# Side-chain replacements in an antibody Fv against a DUF4258 protein

The surface that this antibody covers on its target, a DUF4258 domain-containing protein from Eubacteriales, centres on a strand and the loop that follows it. This stretch mixes aromatic rings and prolines with acidic side chains and exposed hydrogen-bonding groups, and the target's N-terminus lies alongside.

Target sequence: MNELTLEQIISLATNTANIVMSAHANKQCLKREINAEDILETLLKGSIIEQYPTDFPFPSCLMLGFTSKHKPMHVCCAIGDNKLWIITAYYPTEEKWESDYKTRKAVKNNDLFIL

Starting Fv: VH: QVQLQESGPGLVKPSQTLSLTCSFSGFSSDDSKVRLGWIRQPSGKGLEWLAYINHEDQTAYNPSLKSRLTISKDTSKNQVSLKITSVTAADTAVYFCARREAPVDDYWGQGTLVTVSS VL: DIQMTQSTSSLSASVGDRVTITCRASQRIGNQLAWYQQKPGKAVKLLIYYASRLQSGVPSRFSGSGSGTDYTLTISSLQQEDFATYFCQQSYNGPRTFGQGTKLEIK

Modelled complex:
Amino acid sequence: MNELTLEQIISLATNTANIVMSAHANKQCLKREINAEDILETLLKGSIIEQYPTDFPFPSCLMLGFTSKHKPMHVCCAIGDNKLWIITAYYPTEEKWESDYKTRKAVKNNDLFIL
Amino acid sequence: QVQLQESGPGLVKPSQTLSLTCSFSGFSSDDSKVRLGWIRQPSGKGLEWLAYINHEDQTAYNPSLKSRLTISKDTSKNQVSLKITSVTAADTAVYFCARREAPVDDYWGQGTLVTVSS
Amino acid sequence: DIQMTQSTSSLSASVGDRVTITCRASQRIGNQLAWYQQKPGKAVKLLIYYASRLQSGVPSRFSGSGSGTDYTLTISSLQQEDFATYFCQQSYNGPRTFGQGTKLEIK
């Protein structure tokens, strides 16, 4: 089954040696002022809001959590080779997400762009 | 605005290598949530997914065609390319470039027809 | 591979009609189902993802429903610009696969 579960994520994240971040993911997190503690809190206490079972090289999901300062955070992670791979992390905005930060915004009932 | 545009040879002879290029704008191929890929539609038949490439140049291929497919990208030129080796008439199709963000192909090009004929 | 079946290849309707198009998966696909619109000479457009979520910029007369193996696309009041071919796609497992399409024609 290619869908991830909270049990799988928590099981791997409990031992931080199982968590892998690429140099690219690390660089993006530094730019966004996201620290490893907030990522770990999201992995251990967050919820899965989207599943990407056909992602590659491994299936992945999007998680929603909150920082110690109560700021919403998204973490995209994958499970493969007995590792938890951090693909990216970011602070979601209401430009693209409803106020629950779980639901992507939809456009109102206009099928023509008026401008 | 997201745009994708395919270009290809139009006509290819059997046994040759088909090369396709997609030029895109309005997004970055370095985005870790973006996948770029190719889908084809043979005449009178359904759509067939071929390949994806992600921000780290990792790839996924349709297993039925994997031995003949190569996808690559050039981030500095905003291009993604597909090669299909040893083509036959069965490879005649309209070839689409697409962007996948999250679970779906949310932007497609207009497609380019490639005919394999002697 | 998961086979996607659209049993109706062609459907005739008039402007203002309510239209439903069906799609069946050969196994359960966890709502990993998208609907696309294709018109000749134009880029394919995404309409619906996760079976029921409306893509940004798509009119609200389009809706999706279903679960398990059975999914539907509904157009609540057909407009002139809606005459096109519609196909579903699964992204649950294996190579992503498409239905063969349903062509919506003017009655």

All structures and outcomes here come from a predictive model, and none from an experiment. Binder residues carry H: for the heavy chain or L: for the light chain, and target residues have no prefix. Numbering is sequential along each chain.

In the starting design, H:Arg35, H:Tyr52, H:Asn54 and H:Ala60 gather around the target's Phe56, and H:Arg35 also forms a salt bridge with Asp55. Both CDR3 loops hydrogen-bond to Thr54, while the light chain reaches Asn2, Glu3, Glu50, Gln51 and Arg104. Each mutant is made from and compared with the parent, meaning the best design at that point.

## Phenylalanine in place of L:Ser91

L:Ser91, in CDR-L3, hydrogen-bonds through its backbone to Thr54. Phenylalanine here is strongly disfavored by the calculation, and the model cannot place the mutant reliably. A backbone bond does not require serine, but it does require a close approach, which a bulky ring probably obstructs.

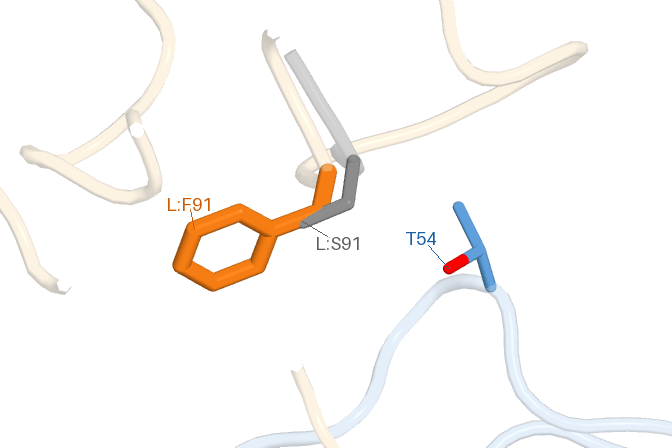
Phenylalanine in place of L:Ser91, overlaid on the parent's pose near Thr54, with the old side chain gray, the new one orange and the target blue. Only one of the repeated predictions is pictured each time, with dashes for its possible hydrogen bonds; the text counts only contacts that most of the models share.

## Glutamine in place of L:Arg53, lysine in place of L:Tyr92

L:Arg53 in CDR-L2 has no consistent partner on the target, while L:Tyr92 in CDR-L3 rests against Glu3. Together, glutamine and lysine are predicted to weaken binding greatly. No dependable complex emerges, so there is no evidence that lysine pairs with the acidic Glu3, and the loss cannot be assigned to either replacement.

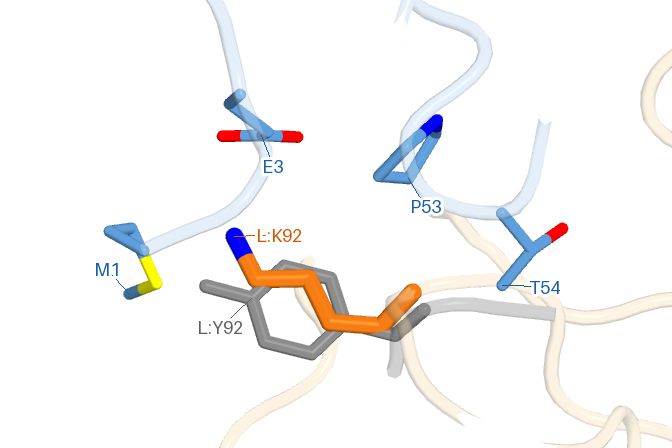
Lysine in place of L:Tyr92, overlaid on the parent's pose with Met1, Glu3, Pro53 and Thr54.

## Serine in place of H:Asp30, glutamine in place of L:Tyr92

This mutant changes H:Asp30, a CDR-H1 residue that grazes His24, and again removes the tyrosine beside Glu3. The calculation disfavors it heavily and leaves its binding mode uncertain. Loss of the tyrosine ring is one possible cause, but the accompanying loss of a charge in CDR-H1 prevents a firm conclusion.

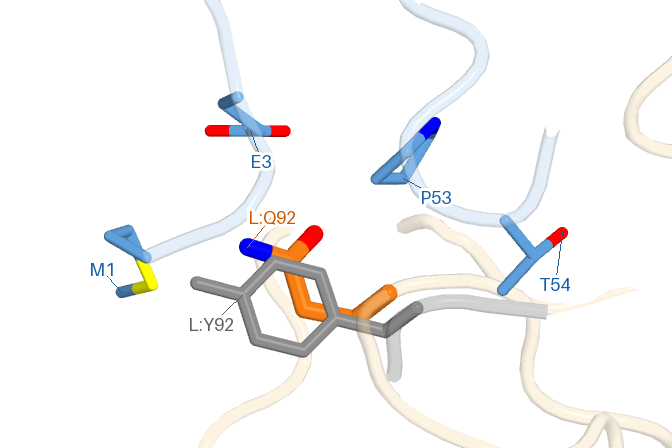
Glutamine in place of L:Tyr92, overlaid on the parent's pose with Met1, Glu3, Pro53 and Thr54.

## Threonine in place of L:Arg53

Here L:Arg53, which holds no stable contact in the parent, is replaced alone. Predicted binding is much weaker with threonine, and the Fv has no well-defined placement. The parent's contacts do not explain this. The result does suggest that losing the arginine could have contributed to the earlier glutamine and lysine outcome.

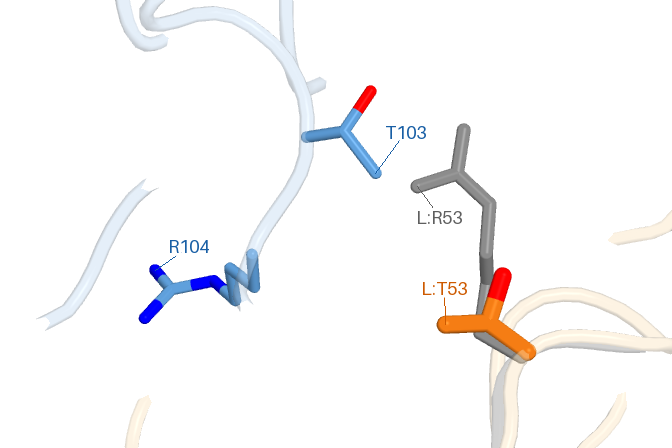
Threonine in place of L:Arg53, overlaid on the parent's pose near Thr103 and Arg104.

## Leucine in place of L:Gly94

L:Gly94 in CDR-L3 makes only glancing contact with Thr54. Leucine is strongly favored by the calculation, and this mutant becomes the parent. The new side chain sits against Thr54, and L:Arg96 gains a hydrogen bond to the same residue. Leucine probably fills space that glycine leaves empty, and it may also steady the loop by restricting its backbone.

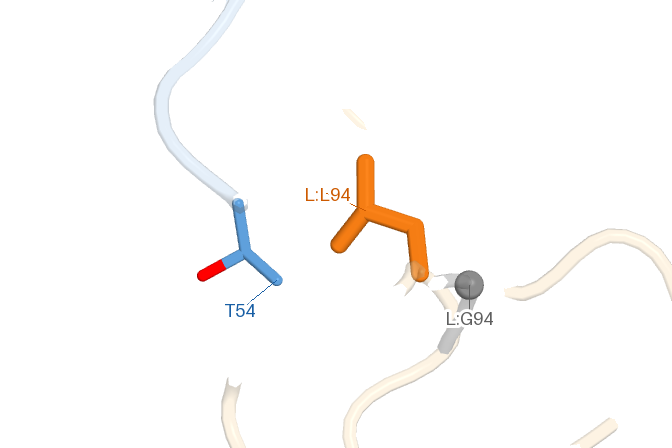
Leucine in place of L:Gly94, beside Thr54.

## Phenylalanine in place of H:Tyr52, valine in place of H:Asn54

Both original residues belong to CDR-H2 and lie against Phe56. Making them nonpolar is predicted to weaken binding sharply, and the model yields no trustworthy arrangement of the complex. Although a phenyl ring might seem to invite hydrophobic neighbours, the hydroxyl or the amide may help shape this loop, or branched valine may fit it poorly. The pair does not separate these possibilities.

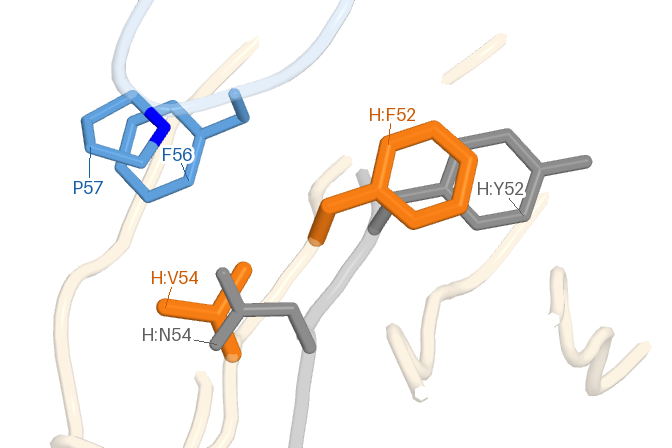
Phenylalanine in place of H:Tyr52 and valine in place of H:Asn54, with Phe56 and Pro57.

## Serine in place of L:Gln32

From CDR-L1, L:Gln32 hydrogen-bonds to the backbone of Gln51 and leans on Pro53. The calculation disfavors serine, which only brushes Glu3 and Pro53. It is still polar, but it appears too short to reach the backbone of the target strand.

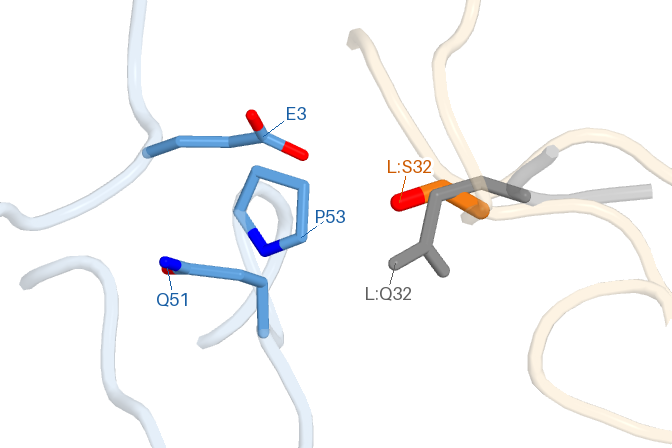
Serine in place of L:Gln32, with Glu3, Gln51 and Pro53.

## Serine in place of H:Asn54, asparagine in place of L:Gly30

H:Asn54 borders Phe56, and L:Gly30 in CDR-L1 is just within reach of Glu3. This combination is strongly disfavored by the calculation.

Serine nevertheless keeps contact with Phe56, and the new asparagine hydrogen-bonds to Glu3. Elsewhere H:Lys33 meets Thr88, H:Gln58 meets Phe56, and H:Arg100 bonds to the Thr54 backbone. These gains do not account for the outcome. The cost may lie in loop conformation, since both asparagine and glycine can adopt backbone angles that suit other residues poorly.

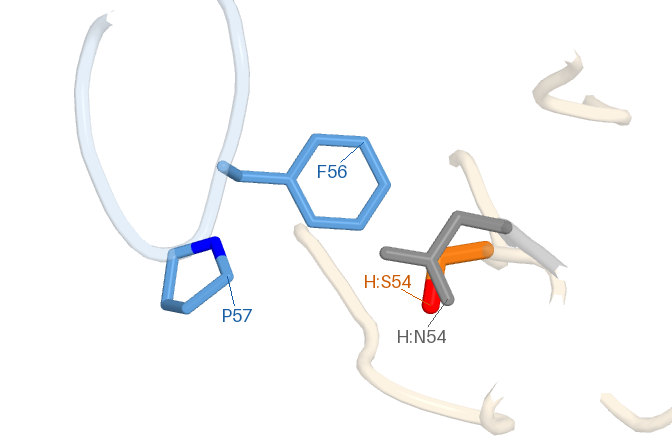
Serine in place of H:Asn54, with Phe56 and Pro57.

## Alanine in place of H:Ser29, glutamate in place of H:Ser32

Of these CDR-H1 serines, H:Ser29 has no regular target contact and H:Ser32 hydrogen-bonds to Thr88. The two replacements are predicted to strengthen binding, and both are carried forward.

Glutamate keeps a hydrogen bond to Thr88, adds one to His24, lies against both and forms a salt bridge with Arg32. Alanine still finds no partner. The longer, acidic side chain reaching the target's helix is the likelier source of the gain, although neither replacement is tested alone.

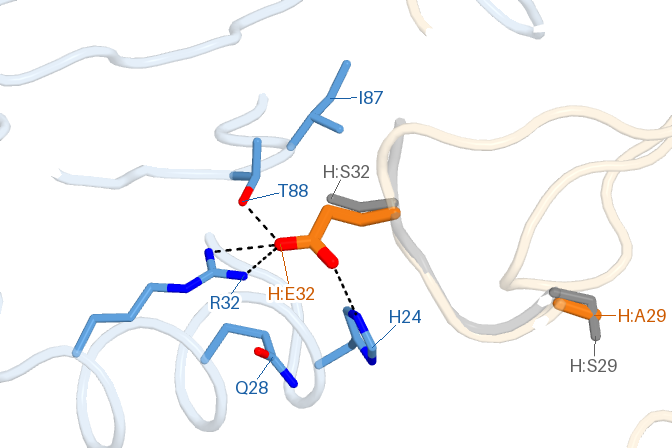
Alanine in place of H:Ser29 and glutamate in place of H:Ser32, with His24, Gln28, Arg32, Ile87 and Thr88.

## Glycine in place of H:Pro103

In CDR-H3, the ring of H:Pro103 rests on the target's Tyr52. The calculation favors glycine, which joins the parent. Contact with Tyr52 becomes marginal, and L:Tyr50 loses its hydrogen bond to the Gln51 backbone, so the contacts offer no reason for the gain. Possibly a more flexible loop lets the rest of the interface settle better.

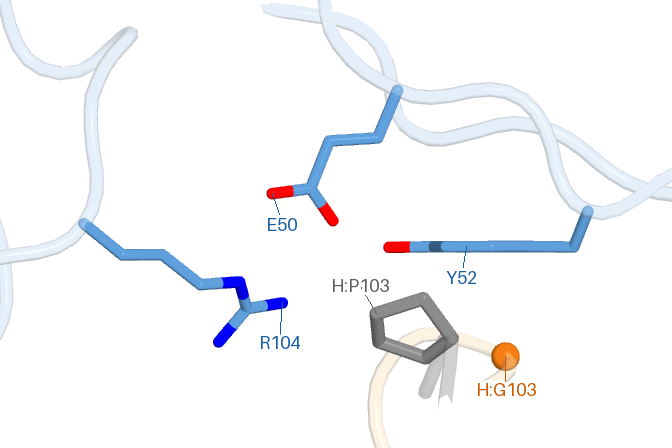
Glycine in place of H:Pro103, with the target's Glu50, Tyr52 and Arg104.

## Tryptophan in place of L:Arg96

In this parent, L:Arg96 of CDR-L3 lies against Thr54. Tryptophan leaves predicted binding about the same and is not kept. It hydrogen-bonds to Thr54 and contacts both Thr54 and Phe56, while H:Glu32 gains contact with Ile87. However, H:Arg100 loses its bond to the Thr54 backbone, so the gains and the loss may cancel.

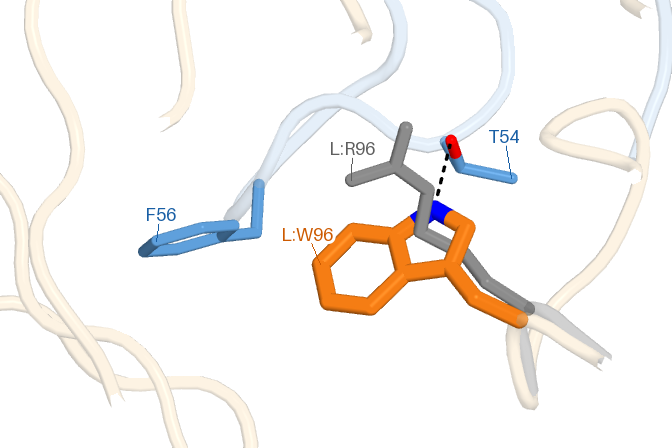
Tryptophan in place of L:Arg96, with Thr54 and Phe56.

## Leucine in place of L:Arg53

L:Arg53 now skims Glu50, Lys102, Thr103 and Arg104. With leucine, the model predicts much weaker binding, and the new side chain makes no lasting contact with the target. Glutamine, threonine and leucine all lack arginine's charge and reach, and all occur in strongly disfavored mutants. Attraction to Glu50 is a plausible common explanation, despite the faint contacts.

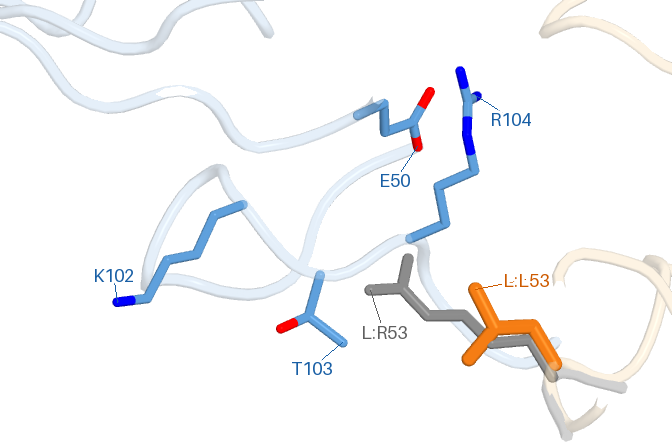
Leucine in place of L:Arg53, with Glu50, Lys102, Thr103 and Arg104.

## Methionine in place of H:Lys33

H:Lys33 in CDR-H1 holds its positive charge close to that of Arg32. Methionine is favored by the calculation and is carried forward. It nestles against the target's Tyr52, Cys76 and Thr88, and neighbouring H:Glu32 gains contact with Gln28. The replacement probably both relieves repulsion and supplies a flexible, nonpolar chain suited to these strand residues.

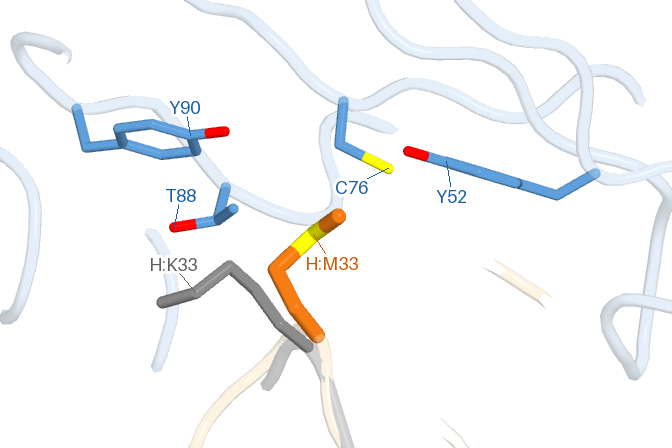
Methionine in place of H:Lys33, with the target's Tyr52, Cys76, Thr88 and Tyr90.

## Arginine in place of L:Ser56

L:Ser56 in CDR-L2 has slight contact with Val107. The calculation is essentially indifferent to arginine, so the parent stands. Arginine does reach the backbone of Glu95 with a hydrogen bond, but a peripheral bond may only just repay the cost of ordering a long, well-hydrated side chain.

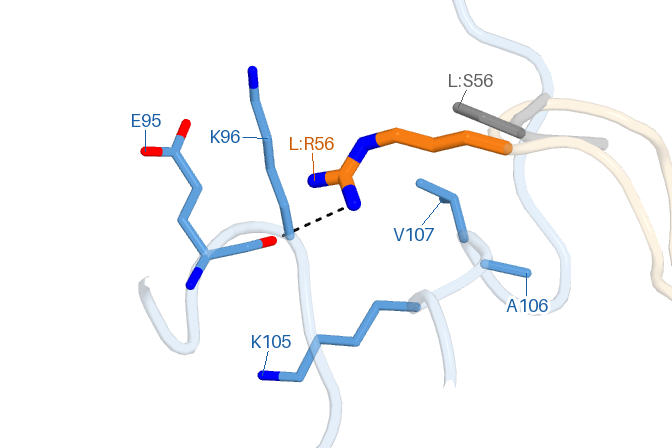
Arginine in place of L:Ser56, with Glu95, Lys96, Lys105, Ala106 and Val107.

## Isoleucine in place of L:Leu54

Also in CDR-L2, L:Leu54 scarcely reaches Ala106. Predicted binding is about unchanged with isoleucine, and leucine stays. The contact remains just as light, which suggests that the target has little means of distinguishing the two isomers.

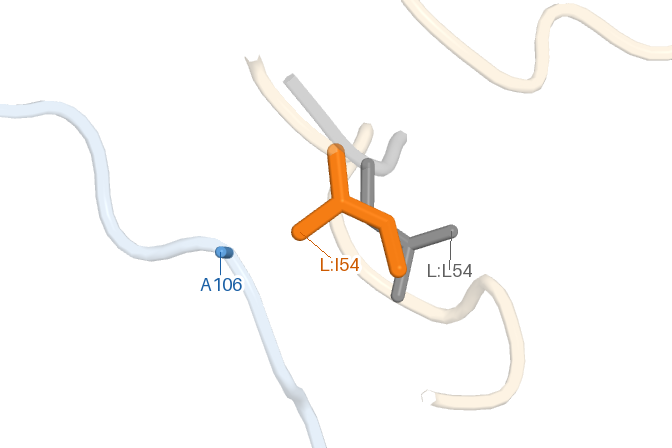
Isoleucine in place of L:Leu54, near Ala106.

## Valine in place of L:Tyr92

L:Tyr92 now bonds through its backbone to Asn2 as well as resting against Glu3. Valine is neither favored nor disfavored by the calculation, and tyrosine is retained.

The bond to Asn2 survives, while the Glu3 contact and the bond from L:Ser91 to Thr54 disappear. In possible compensation, H:Ala102 meets Arg104, and L:Tyr50 contacts and hydrogen-bonds to Glu50. The ring thus seems dispensable in this parent. The earlier losses with lysine and glutamine may reflect those particular side chains, their companion replacements or the different parent.

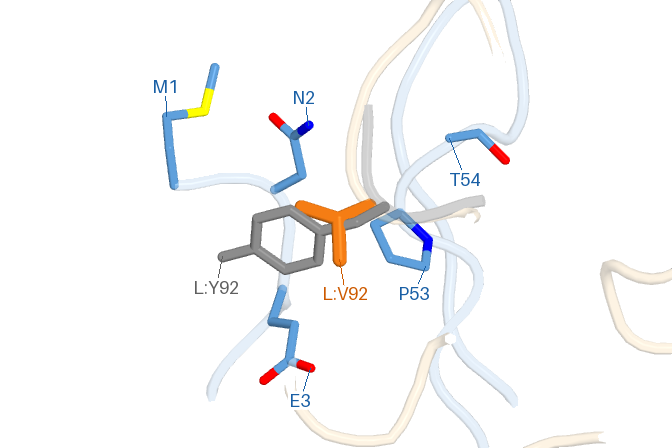
Valine in place of L:Tyr92, with Met1, Asn2, Glu3, Pro53 and Thr54.

## The resulting design and the target's preferences

The best design of the series carries H:Ala29, H:Glu32, H:Met33, H:Gly103 and L:Leu94. Its complex is modelled with confidence, and the calculation strongly favors it over the starting Fv.

Final Fv: VH: QVQLQESGPGLVKPSQTLSLTCSFSGFSADDEMVRLGWIRQPSGKGLEWLAYINHEDQTAYNPSLKSRLTISKDTSKNQVSLKITSVTAADTAVYFCARREAGVDDYWGQGTLVTVSS VL: DIQMTQSTSSLSASVGDRVTITCRASQRIGNQLAWYQQKPGKAVKLLIYYASRLQSGVPSRFSGSGSGTDYTLTISSLQQEDFATYFCQQSYNLPRTFGQGTKLEIK

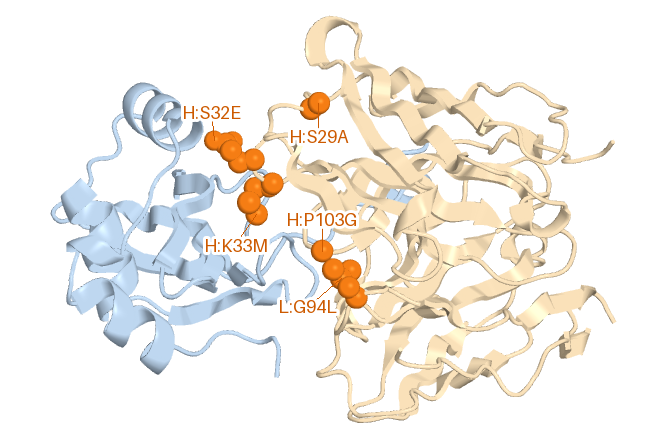
The whole final complex, with the target pale blue, the binder pale orange and the side chains that differ from the start as orange spheres.

The predictions favor a binder that closely surrounds the loop from Thr54 to Phe56. Thr54 takes hydrogen bonds from H:Arg100 and the L:Ser91 backbone, along with nonpolar contact from L:Leu94, the one replacement that gives a large predicted gain. Asp55 pairs with H:Arg35, and Phe56 sits among that arginine, H:Tyr52, H:Asn54 and H:Ala60.

Around this core, the calculation favors matching charge and reach. In CDR-H1, that means an acidic H:Glu32 facing His24 and Arg32, tested only together with H:Ala29, and an uncharged H:Met33 against the strands. In the light chain, it means L:Gln32, long enough to reach the Gln51 backbone, and L:Arg53, which forms a salt bridge with Glu50 in the final model. In CDR-H3, H:Gly103 is preferred to proline.

The predictions argue against a bulky ring in place of L:Ser91, shortening L:Gln32, removing L:Arg53 or setting a positive charge beside Arg32. They also urge caution at H:Tyr52 and H:Asn54, although that evidence comes only from paired replacements. L:Leu54, L:Ser56, L:Tyr92 and L:Arg96 each tolerate one alternative without predicted benefit, so an added contact alone is a poor reason to keep a replacement.